The target is a DUF4268 domain-containing protein from Gammaproteobacteria, possibly just one domain of it. The site is largely helical, with adjoining loop and strand residues, and sets two tryptophans among polar and charged side chains. The binder is a 112-residue nanobody. Plausible as they may seem, all structures and binding effects here are computed, not measured.

Target sequence: MRVEIYIDCGDKLKNEQLFDRVFSEKNKIQTQIAQDLRWERLDNRRACRVAVYRDGDIDAETEILNEIRQWTIQWLLKFKEVFPPFIQRALL

Starting nanobody: EVQLVESGGGLVQAGGSLRLSCVASGITIYYNILAWYRQPPGNERDWVATIHLRETSSADSVKGRFTVSRDNAKNTLYLQMNSLEPEDTATYYCWDMIRRIWGQGTLVTVSS

Backbone model:
């Protein structure tokens, strides 16, 4: 289970350049989001990814499924709040 | 009304340990995203560690030395700080991410 920003402008080199520019601000981003993020350049793929992960099991009890849903919503909202200024700056 | 009150700060020698507490009232802390931040003198507030449900995370600079935890029965968030360094000197704050509420802070001073 993960919440992510997926970087795909249609060109592998441009995606990696954008990823590297955003990654240079990793400490500032992680301070604003209050989370240690997984920074995944994905060198074998065209796209790059920045994500937060947790265990997820579709067969879990209702209470655990509700926790996964709450977790997903909260981190989606936080990603949408924090990432846009950094991405915009990296695009020039 | 929601309140967060930090305690446990003080003066400690380098290499020492401290445990900070953040007592919450007006909320049940299990379902909240709670974090520790710190502000070194003359610097910006930096993230230290976060607890949300069963998940925890911490900044690289404190990973392996600091552990965030909670006691649901006492409605209290903890920060166990080990192997303290002079660079850990700061005012430490408890933060409720959803309600955007800070505690008043507790000062930790690490002497060499």
């Amino acid at each position: 289970m993960r919440v992510e920003i997926y970087i795909d402008c249609g060109d592998k080199l441009k995606n990696e350049q954008l990823f590297d520019r955003v990654f240079s601000e990793k400490n500032k981003i992680q301070t604003q989001i209050a989370q240690d993020l997984r920074w995944e350049r994905l060198d074998n793929r065209r796209a790059c990814r920045v994500a937060v992960y947790r265990d997820g099991d579709i067969d879990a009890e209702t209470e655990i499924l509700n926790e996964i849903r709450q977790w997903t919503i909260q981190w989606l909202l936080k990603f949408k709040e924090v990432f846009p200024p950094f991405i915009q700056r990296a695009l020039l | 009304e929601v309140q967060l009150v930090e305690s446990g700060g003080g003066l400690v020698q380098a290499g020492g340990s401290l445990r900070l507490s953040c007592v919450a009232s007006g909320i049940t802390i299990y379902y909240n995203i709670l974090a520790w931040y710190r502000q070194p003198p003359g610097n910006e507030r930096d993230w230290v560690a976060t607890i949300h449900l069963r998940e925890t995370s911490s900044a690289d600079s404190v990973k392996g030395r600091f552990t965030v935890s909670r006691d649901n029965a006492k409605n209290t968030l903890y920060l166990q700080m080990n192997s303290l360094e002079p660079e850990d000197t700061a005012t430490y704050y408890c933060w409720d991410m959803i309600r955007r509420i800070w505690g008043q802070g507790t000062l930790v001073t690490v002497s060499s």

Numbering runs sequentially along each chain, not by an antibody scheme. At the outset, the binder's framework residues Tyr37 and Trp47 rest against target Thr31 and Ala34, while its CDR1 and CDR2 loops face target Glu67, Trp71, Gln74 and Trp75. CDR3 reaches target Lys78 and Glu81. Each variant is made from, and compared with, the working design, meaning the best so far.

With Ile33 to Leu in CDR1 and Glu55 to Tyr in CDR2, the modelled complex seems more loosely bound. Leucine still touches target Gln74 and Trp75, and tyrosine adds hydrogen bonds to target Arg54 and Asp55. However, binder Ser57 loses its hydrogen bond to target Gln35, and the binder's own Arg54 comes near the target's Arg54. That loss and the meeting of like charges may outweigh the gains. The starting nanobody remains the working design.

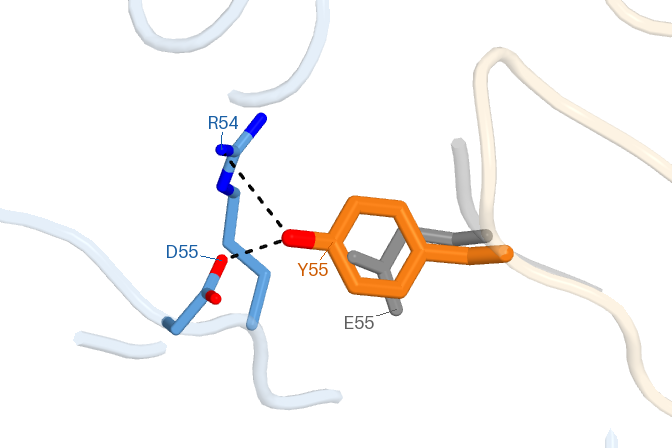
Glu55 to Tyr, with the old side chain in gray, the new one in orange, and target Arg54 and Asp55 in blue. Only one of the repeated predictions is pictured each time, with dashes for its possible hydrogen bonds; the text goes by what most predictions agree on, which may be fewer bonds.

By the model's reckoning, the Ser58 to Tyr variant is about as good a binder as the working design. Either side chain at this CDR2 position only grazes target Asp36, so the added ring apparently finds little surface to cover. Serine stays.

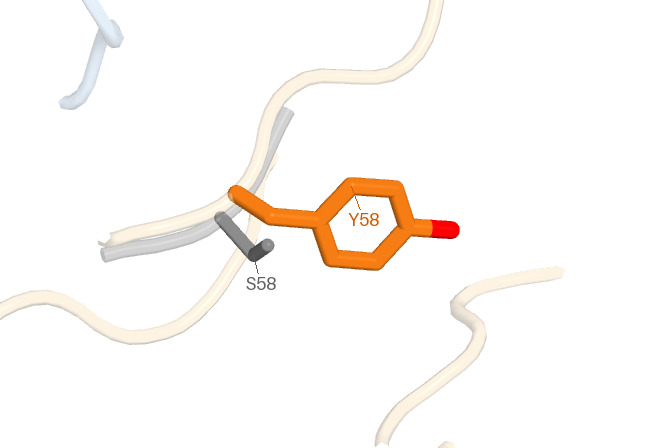
Ser58 to Tyr, with no target residue near enough to be drawn.

For Tyr31 to Gly in CDR1 with Met97 to Gln in CDR3, the predicted outcome is a binder on par with the working design. Tyrosine hardly reaches target Gln70, whereas glycine forms a backbone hydrogen bond to it. Glutamine lies against target Lys78 as methionine does, and binder His52 gains a hydrogen bond to target Gln74. The new bonds bring no evident benefit, perhaps because they replace bonds to water, and neither replacement is kept.

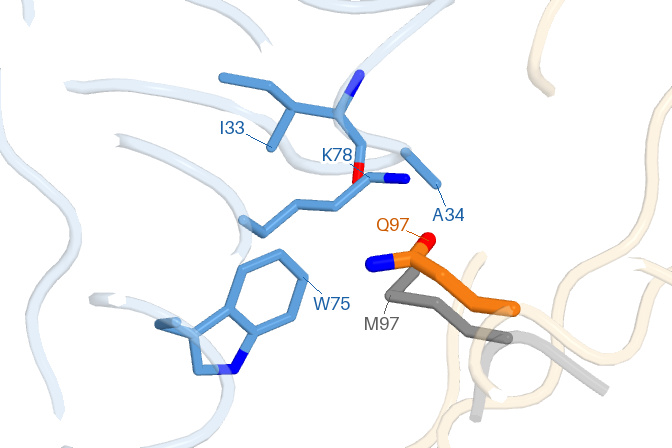
Met97 to Gln beside target Ile33, Ala34, Trp75 and Lys78.

The CDR2 variant with Leu53 to Tyr and Glu55 to Gln is expected to bind more tightly than the working design. Leucine touches target Glu67 alone, while the longer tyrosine spans Glu67 and Gln70. Glutamine preserves the contact with target Arg54 without glutamate's charge. Broader coverage of the helix is a reasonable explanation, though the two contributions cannot be separated. Both replacements enter the working design.

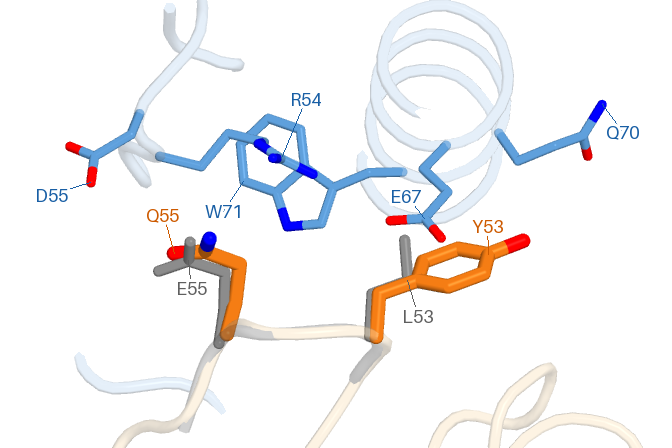
Leu53 to Tyr and Glu55 to Gln, with target Arg54, Asp55, Glu67, Gln70 and Trp71.

With Arg54 to Gly in CDR2 and Met97 to Gly, the computed complex seems about as tightly bound. The salt bridge to target Glu67 disappears, as does most of methionine's contact with target Ala34, Trp75 and Lys78. Other binder residues may compensate: Tyr53 reaches target Trp71, Trp95 meets target Ala34, and the Tyr31 backbone bonds to target Gln74. The glycines are not adopted.

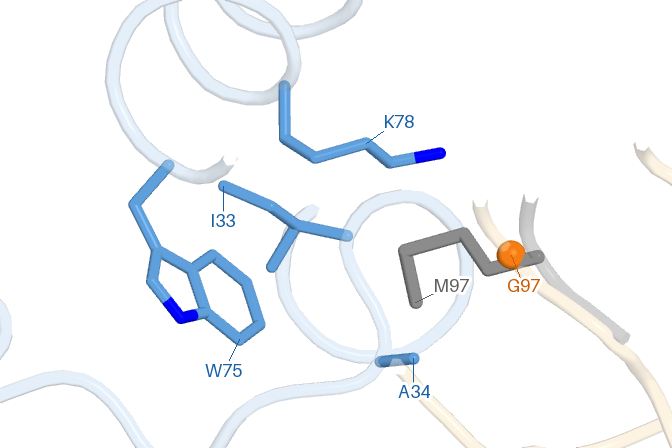
Met97 to Gly beside target Ile33, Ala34, Trp75 and Lys78.

The model rates the His52 to Phe variant a stronger binder than the working design. Histidine at this CDR2 position rests on target Trp71 and Gln74 and hydrogen-bonds to Trp75. Phenylalanine gives up that bond but extends the contact to target Gln70. Nearby, binder Thr50 meets target Trp75, binder Arg54 meets target Ile64, and binder Gln55 hydrogen-bonds to target Asp55. A nonpolar ring seems to suit this surface of tryptophan and glutamine side chains better than a polar one. Phe52 is carried forward.

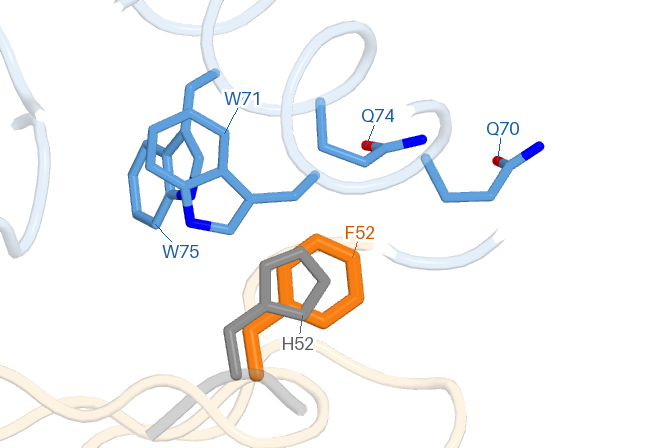
His52 to Phe among target Gln70, Trp71, Gln74 and Trp75.

For Phe52 to Tyr with Arg100 to Met in CDR3, the prediction is a far looser binder. Tyrosine keeps the ring's contacts with target Gln70, Trp71 and Gln74, but methionine has no lasting partner, and the salt bridge to target Glu81 is gone. That bridge may be worth more than any repulsion between the arginine and target Lys78, although a cost from tyrosine's hydroxyl cannot be excluded. Both replacements are dropped.

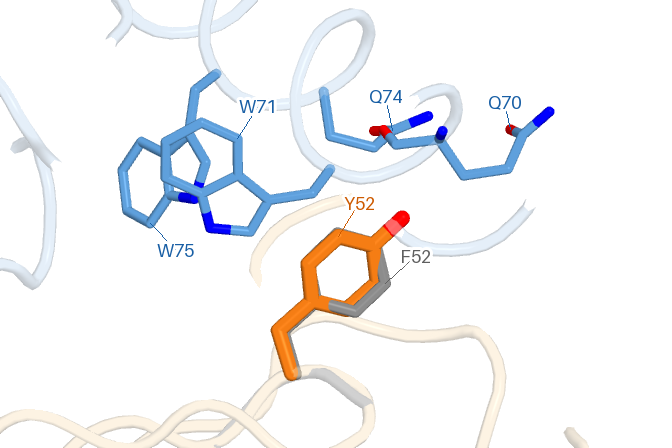
Phe52 to Tyr among target Gln70, Trp71, Gln74 and Trp75.

The variant with Ala35 to Gly in CDR1 and Met97 to Phe is expected to bind less tightly. Glycine gives up a faint contact with target Ala34. Phenylalanine touches that alanine, but leaves methionine's partners, target Trp75 and Lys78. A rigid ring may follow this surface less well than a flexible chain, and glycine may also loosen the binder's structure. The working design stands.

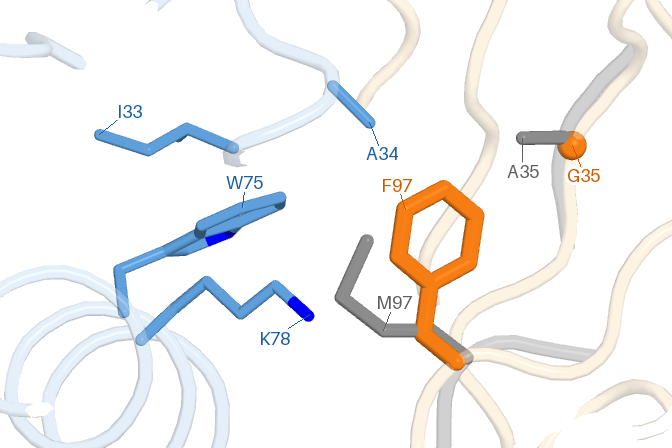
Met97 to Phe and Ala35 to Gly, with target Ile33, Ala34, Trp75 and Lys78.

With Phe52 to Met and Arg54 to Tyr, the modelled complex seems much more loosely bound. Methionine retains target Gln70 and Trp71 but loses Gln74. Tyrosine merely brushes target Glu67, where arginine forms a salt bridge, and no longer reaches target Ile64. Binder Thr50, Tyr53 and Gln55 lose contacts too, suggesting a poorer fit across CDR2. The pair is set aside.

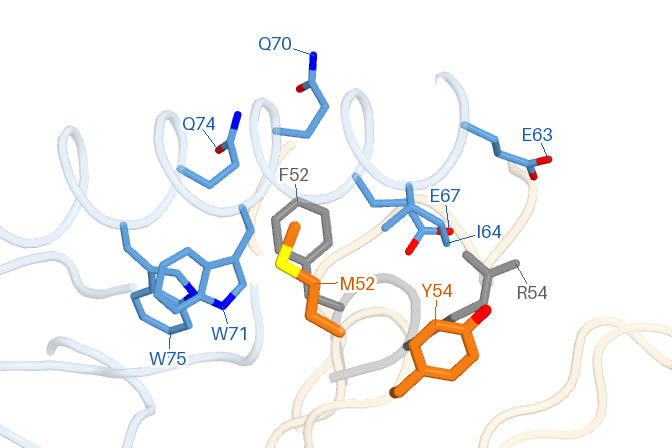
Phe52 to Met and Arg54 to Tyr, with target residues including Ile64, Glu67, Gln70, Trp71 and Gln74.

By the model's reckoning, Tyr53 to Trp with Arg100 to Gln makes a far weaker binder. Tryptophan lies on target Asn66 and Glu67 instead of Glu67 and Gln70, while binder Tyr30 parts from target Glu67 and binder Ile33 from target Trp75. Glutamine offers nothing in place of the salt bridge to target Glu81. Both the bulkier ring and the missing charge may contribute, and neither replacement is retained.

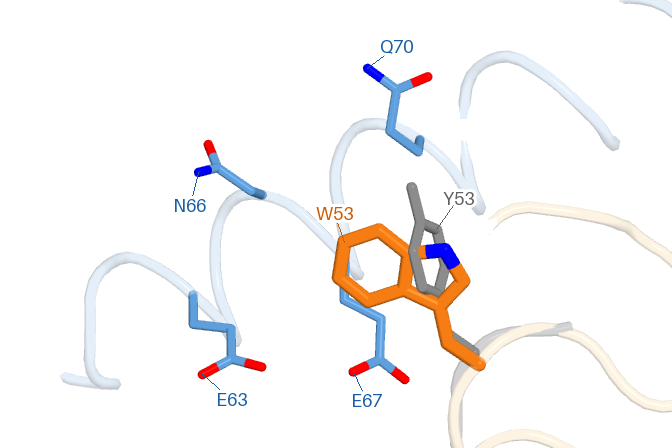
Tyr53 to Trp beside target Glu63, Asn66, Glu67 and Gln70.

For Phe52 to Leu with Arg54 to Lys, the computed outcome is a looser binder. Leucine covers target Trp71 and Gln74 but misses Gln70. Lysine, despite its positive charge, holds neither target Glu67 nor Ile64. Since an earlier variant tolerates glycine at binder position 54, loss of the phenyl ring is the likelier cause, though it is not isolated here. The working design is unchanged.

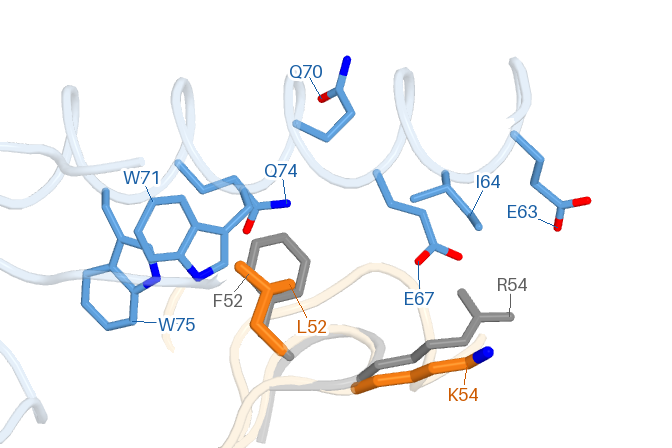
Phe52 to Leu and Arg54 to Lys, with target residues including Ile64, Glu67, Gln70, Trp71 and Gln74.

The variant with Ile33 to Lys in CDR1 and Ser57 to Met in CDR2 is expected to bind far less tightly. It cannot be placed reliably on the target, so only the former contacts offer clues. Lysine puts a charge where isoleucine lies against target Gln74 and Trp75, and methionine removes the hydroxyl of a serine hydrogen-bonded to target Gln35. Either could be disruptive, and both are discarded.

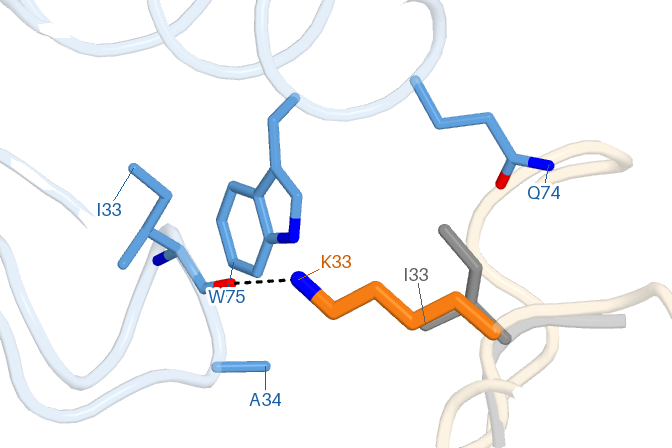
Binder Ile33 to Lys, with the target's Ile33, Ala34, Gln74 and Trp75.

With Met97 to Asp, the modelled complex seems about as tightly bound as before. Aspartate forms a salt bridge with target Lys78 but lacks methionine's contact with target Trp75. Binder Ile33 also leaves target Gln74, and binder Gln55 loses its bond to target Asp55. The new charge pair appears only to offset these losses, and aspartate is not taken up.

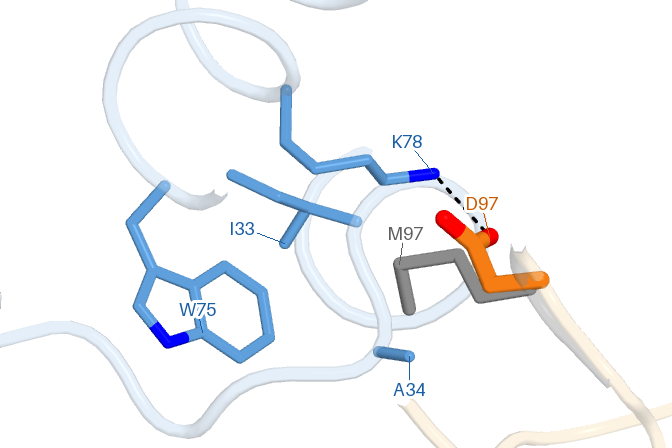
Met97 to Asp beside target Ile33, Ala34, Trp75 and Lys78.

The model judges Asn32 to Glu in CDR1 with Met97 to Gln a stronger binder than the working design. Neither residue at binder position 32 holds a steady contact, so contacts do not explain any part it plays. Glutamine leaves target Trp75, stays against Lys78 and hydrogen-bonds to the backbone of target Ile33, while binder Ile98 gains contact with target Gln74. The amide may help anchor CDR3, but it cannot take sole credit, especially as its earlier pairing with binder Gly31 brings no gain. Both replacements join the working design.

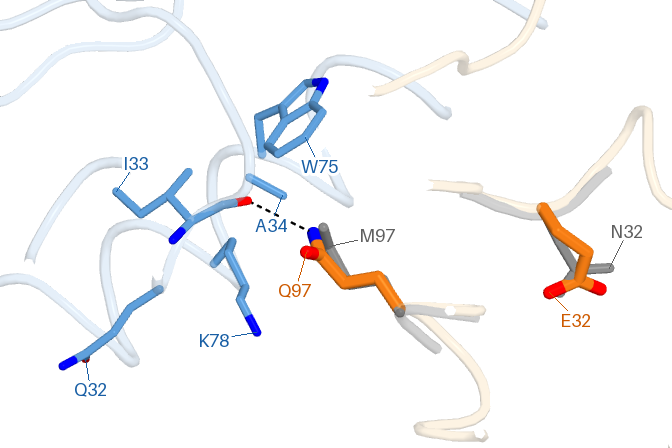
Met97 to Gln and Asn32 to Glu, with target Gln32, Ile33, Ala34, Trp75 and Lys78.

For Tyr53 to Ile with Ser58 to Gly, the predicted result is looser binding. Isoleucine touches target Glu67 but not Gln70, much like the original leucine, and binder Ile33 loses target Trp75. Glycine, like serine, only skims target Asp36. The shorter reach at position 53 is a plausible cause, though added backbone flexibility may matter too. Neither replacement is kept.

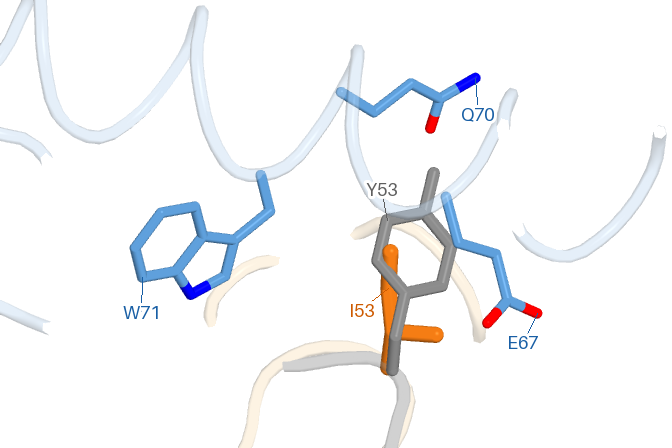
Tyr53 to Ile beside target Glu67, Gln70 and Trp71.

The variant with Phe52 to Ile and, in CDR3, Ile98 to Thr is predicted to bind much less tightly. Isoleucine at position 52 falls short of target Gln70, and threonine gives up position 98's contact with target Gln74. Binder Tyr30 no longer rests against target Glu67, nor binder Ile33 against target Trp75. Together the smaller side chains appear to thin the packing along the helix, and the variant is set aside.

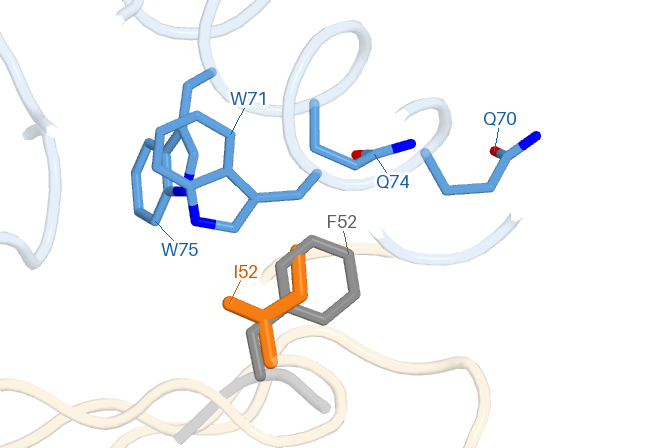
Phe52 to Ile among target Gln70, Trp71, Gln74 and Trp75.

With Ser57 to Leu alone, the computed complex seems far more loosely bound, and no dependable arrangement of the two proteins emerges. Serine hydrogen-bonds to target Gln35, whereas leucine's side chain cannot and may be too bulky beside that loop. The earlier variant carrying methionine here fits the same reading. Serine is retained.

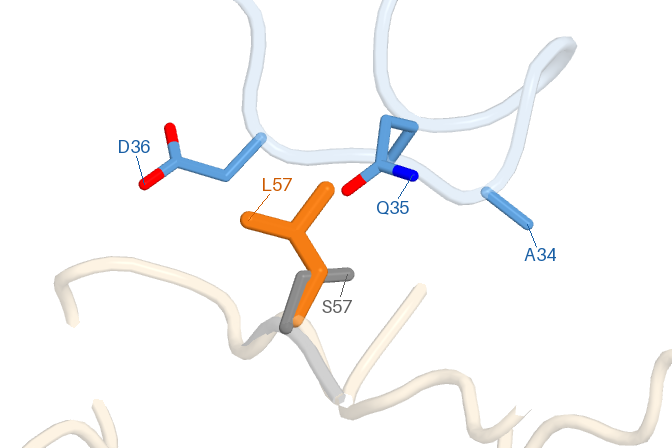
Ser57 to Leu, laid onto the earlier design's pose, with target Ala34, Gln35 and Asp36.

By the model's reckoning, Ile33 to Thr with Tyr53 to Phe gives a weaker binder. Phenylalanine preserves the contacts with target Glu67 and Gln70, while threonine trades packing against target Gln74 and Trp75 for a hydrogen bond to Gln74. Binder Gln97 loses its bond to the target backbone, and binder Tyr30 and Ile98 lose packing contacts. Reduced nonpolar surface at binder position 33 may be responsible, though the missing tyrosine hydroxyl could contribute. Both are dropped.

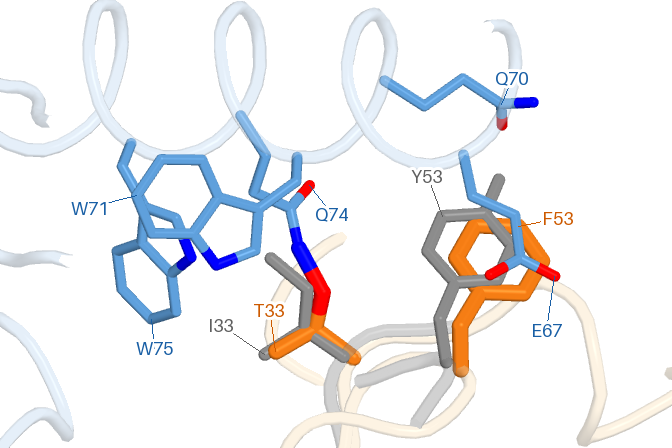
Tyr53 to Phe and Ile33 to Thr, with target Glu67, Gln70, Trp71, Gln74 and Trp75.

The best design overall carries Asn32 to Glu, His52 to Phe, Leu53 to Tyr, Glu55 to Gln and Met97 to Gln. It is predicted to bind far better than the starting nanobody, and its interface is modelled with confidence.

Final nanobody: EVQLVESGGGLVQAGGSLRLSCVASGITIYYEILAWYRQPPGNERDWVATIFYRQTSSADSVKGRFTVSRDNAKNTLYLQMNSLEPEDTATYYCWDQIRRIWGQGTLVTVSS

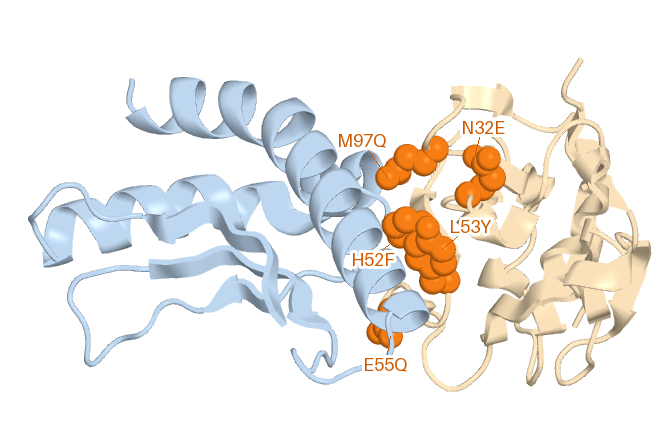
The whole final complex, with the target in pale blue, the binder in pale orange and side chains that differ from the start as orange spheres.

Against this target, the predictions favor aromatic coverage of the helix by CDR2. Binder Phe52, over target Gln70, Trp71 and Gln74, is the one gain traced to a single replacement, and binder Tyr53 spans target Glu67 and Gln70 beside it. Variants that exchange either ring for an aliphatic chain or another aromatic fare worse, though always with a second replacement present. Nonpolar side chains also appear preferable at binder positions 33 and 98, where isoleucines meet the same helix.

Around this patch, the predictions favor a small hydrogen-bonding serine at binder position 57 facing target Gln35, and an arginine at position 100 facing target Glu81. Binder position 97 is more permissive, with glutamine favored in company with Glu32, just as Gln55 is favored in company with Tyr53. The framework contacts of binder Tyr37 and Trp47 persist but are untested. The changes to avoid, on these predictions, are nonpolar bulk at binder position 57, a polar or charged side chain at 33, loss of the charge at 100, and loss of the rings at 52 and 53.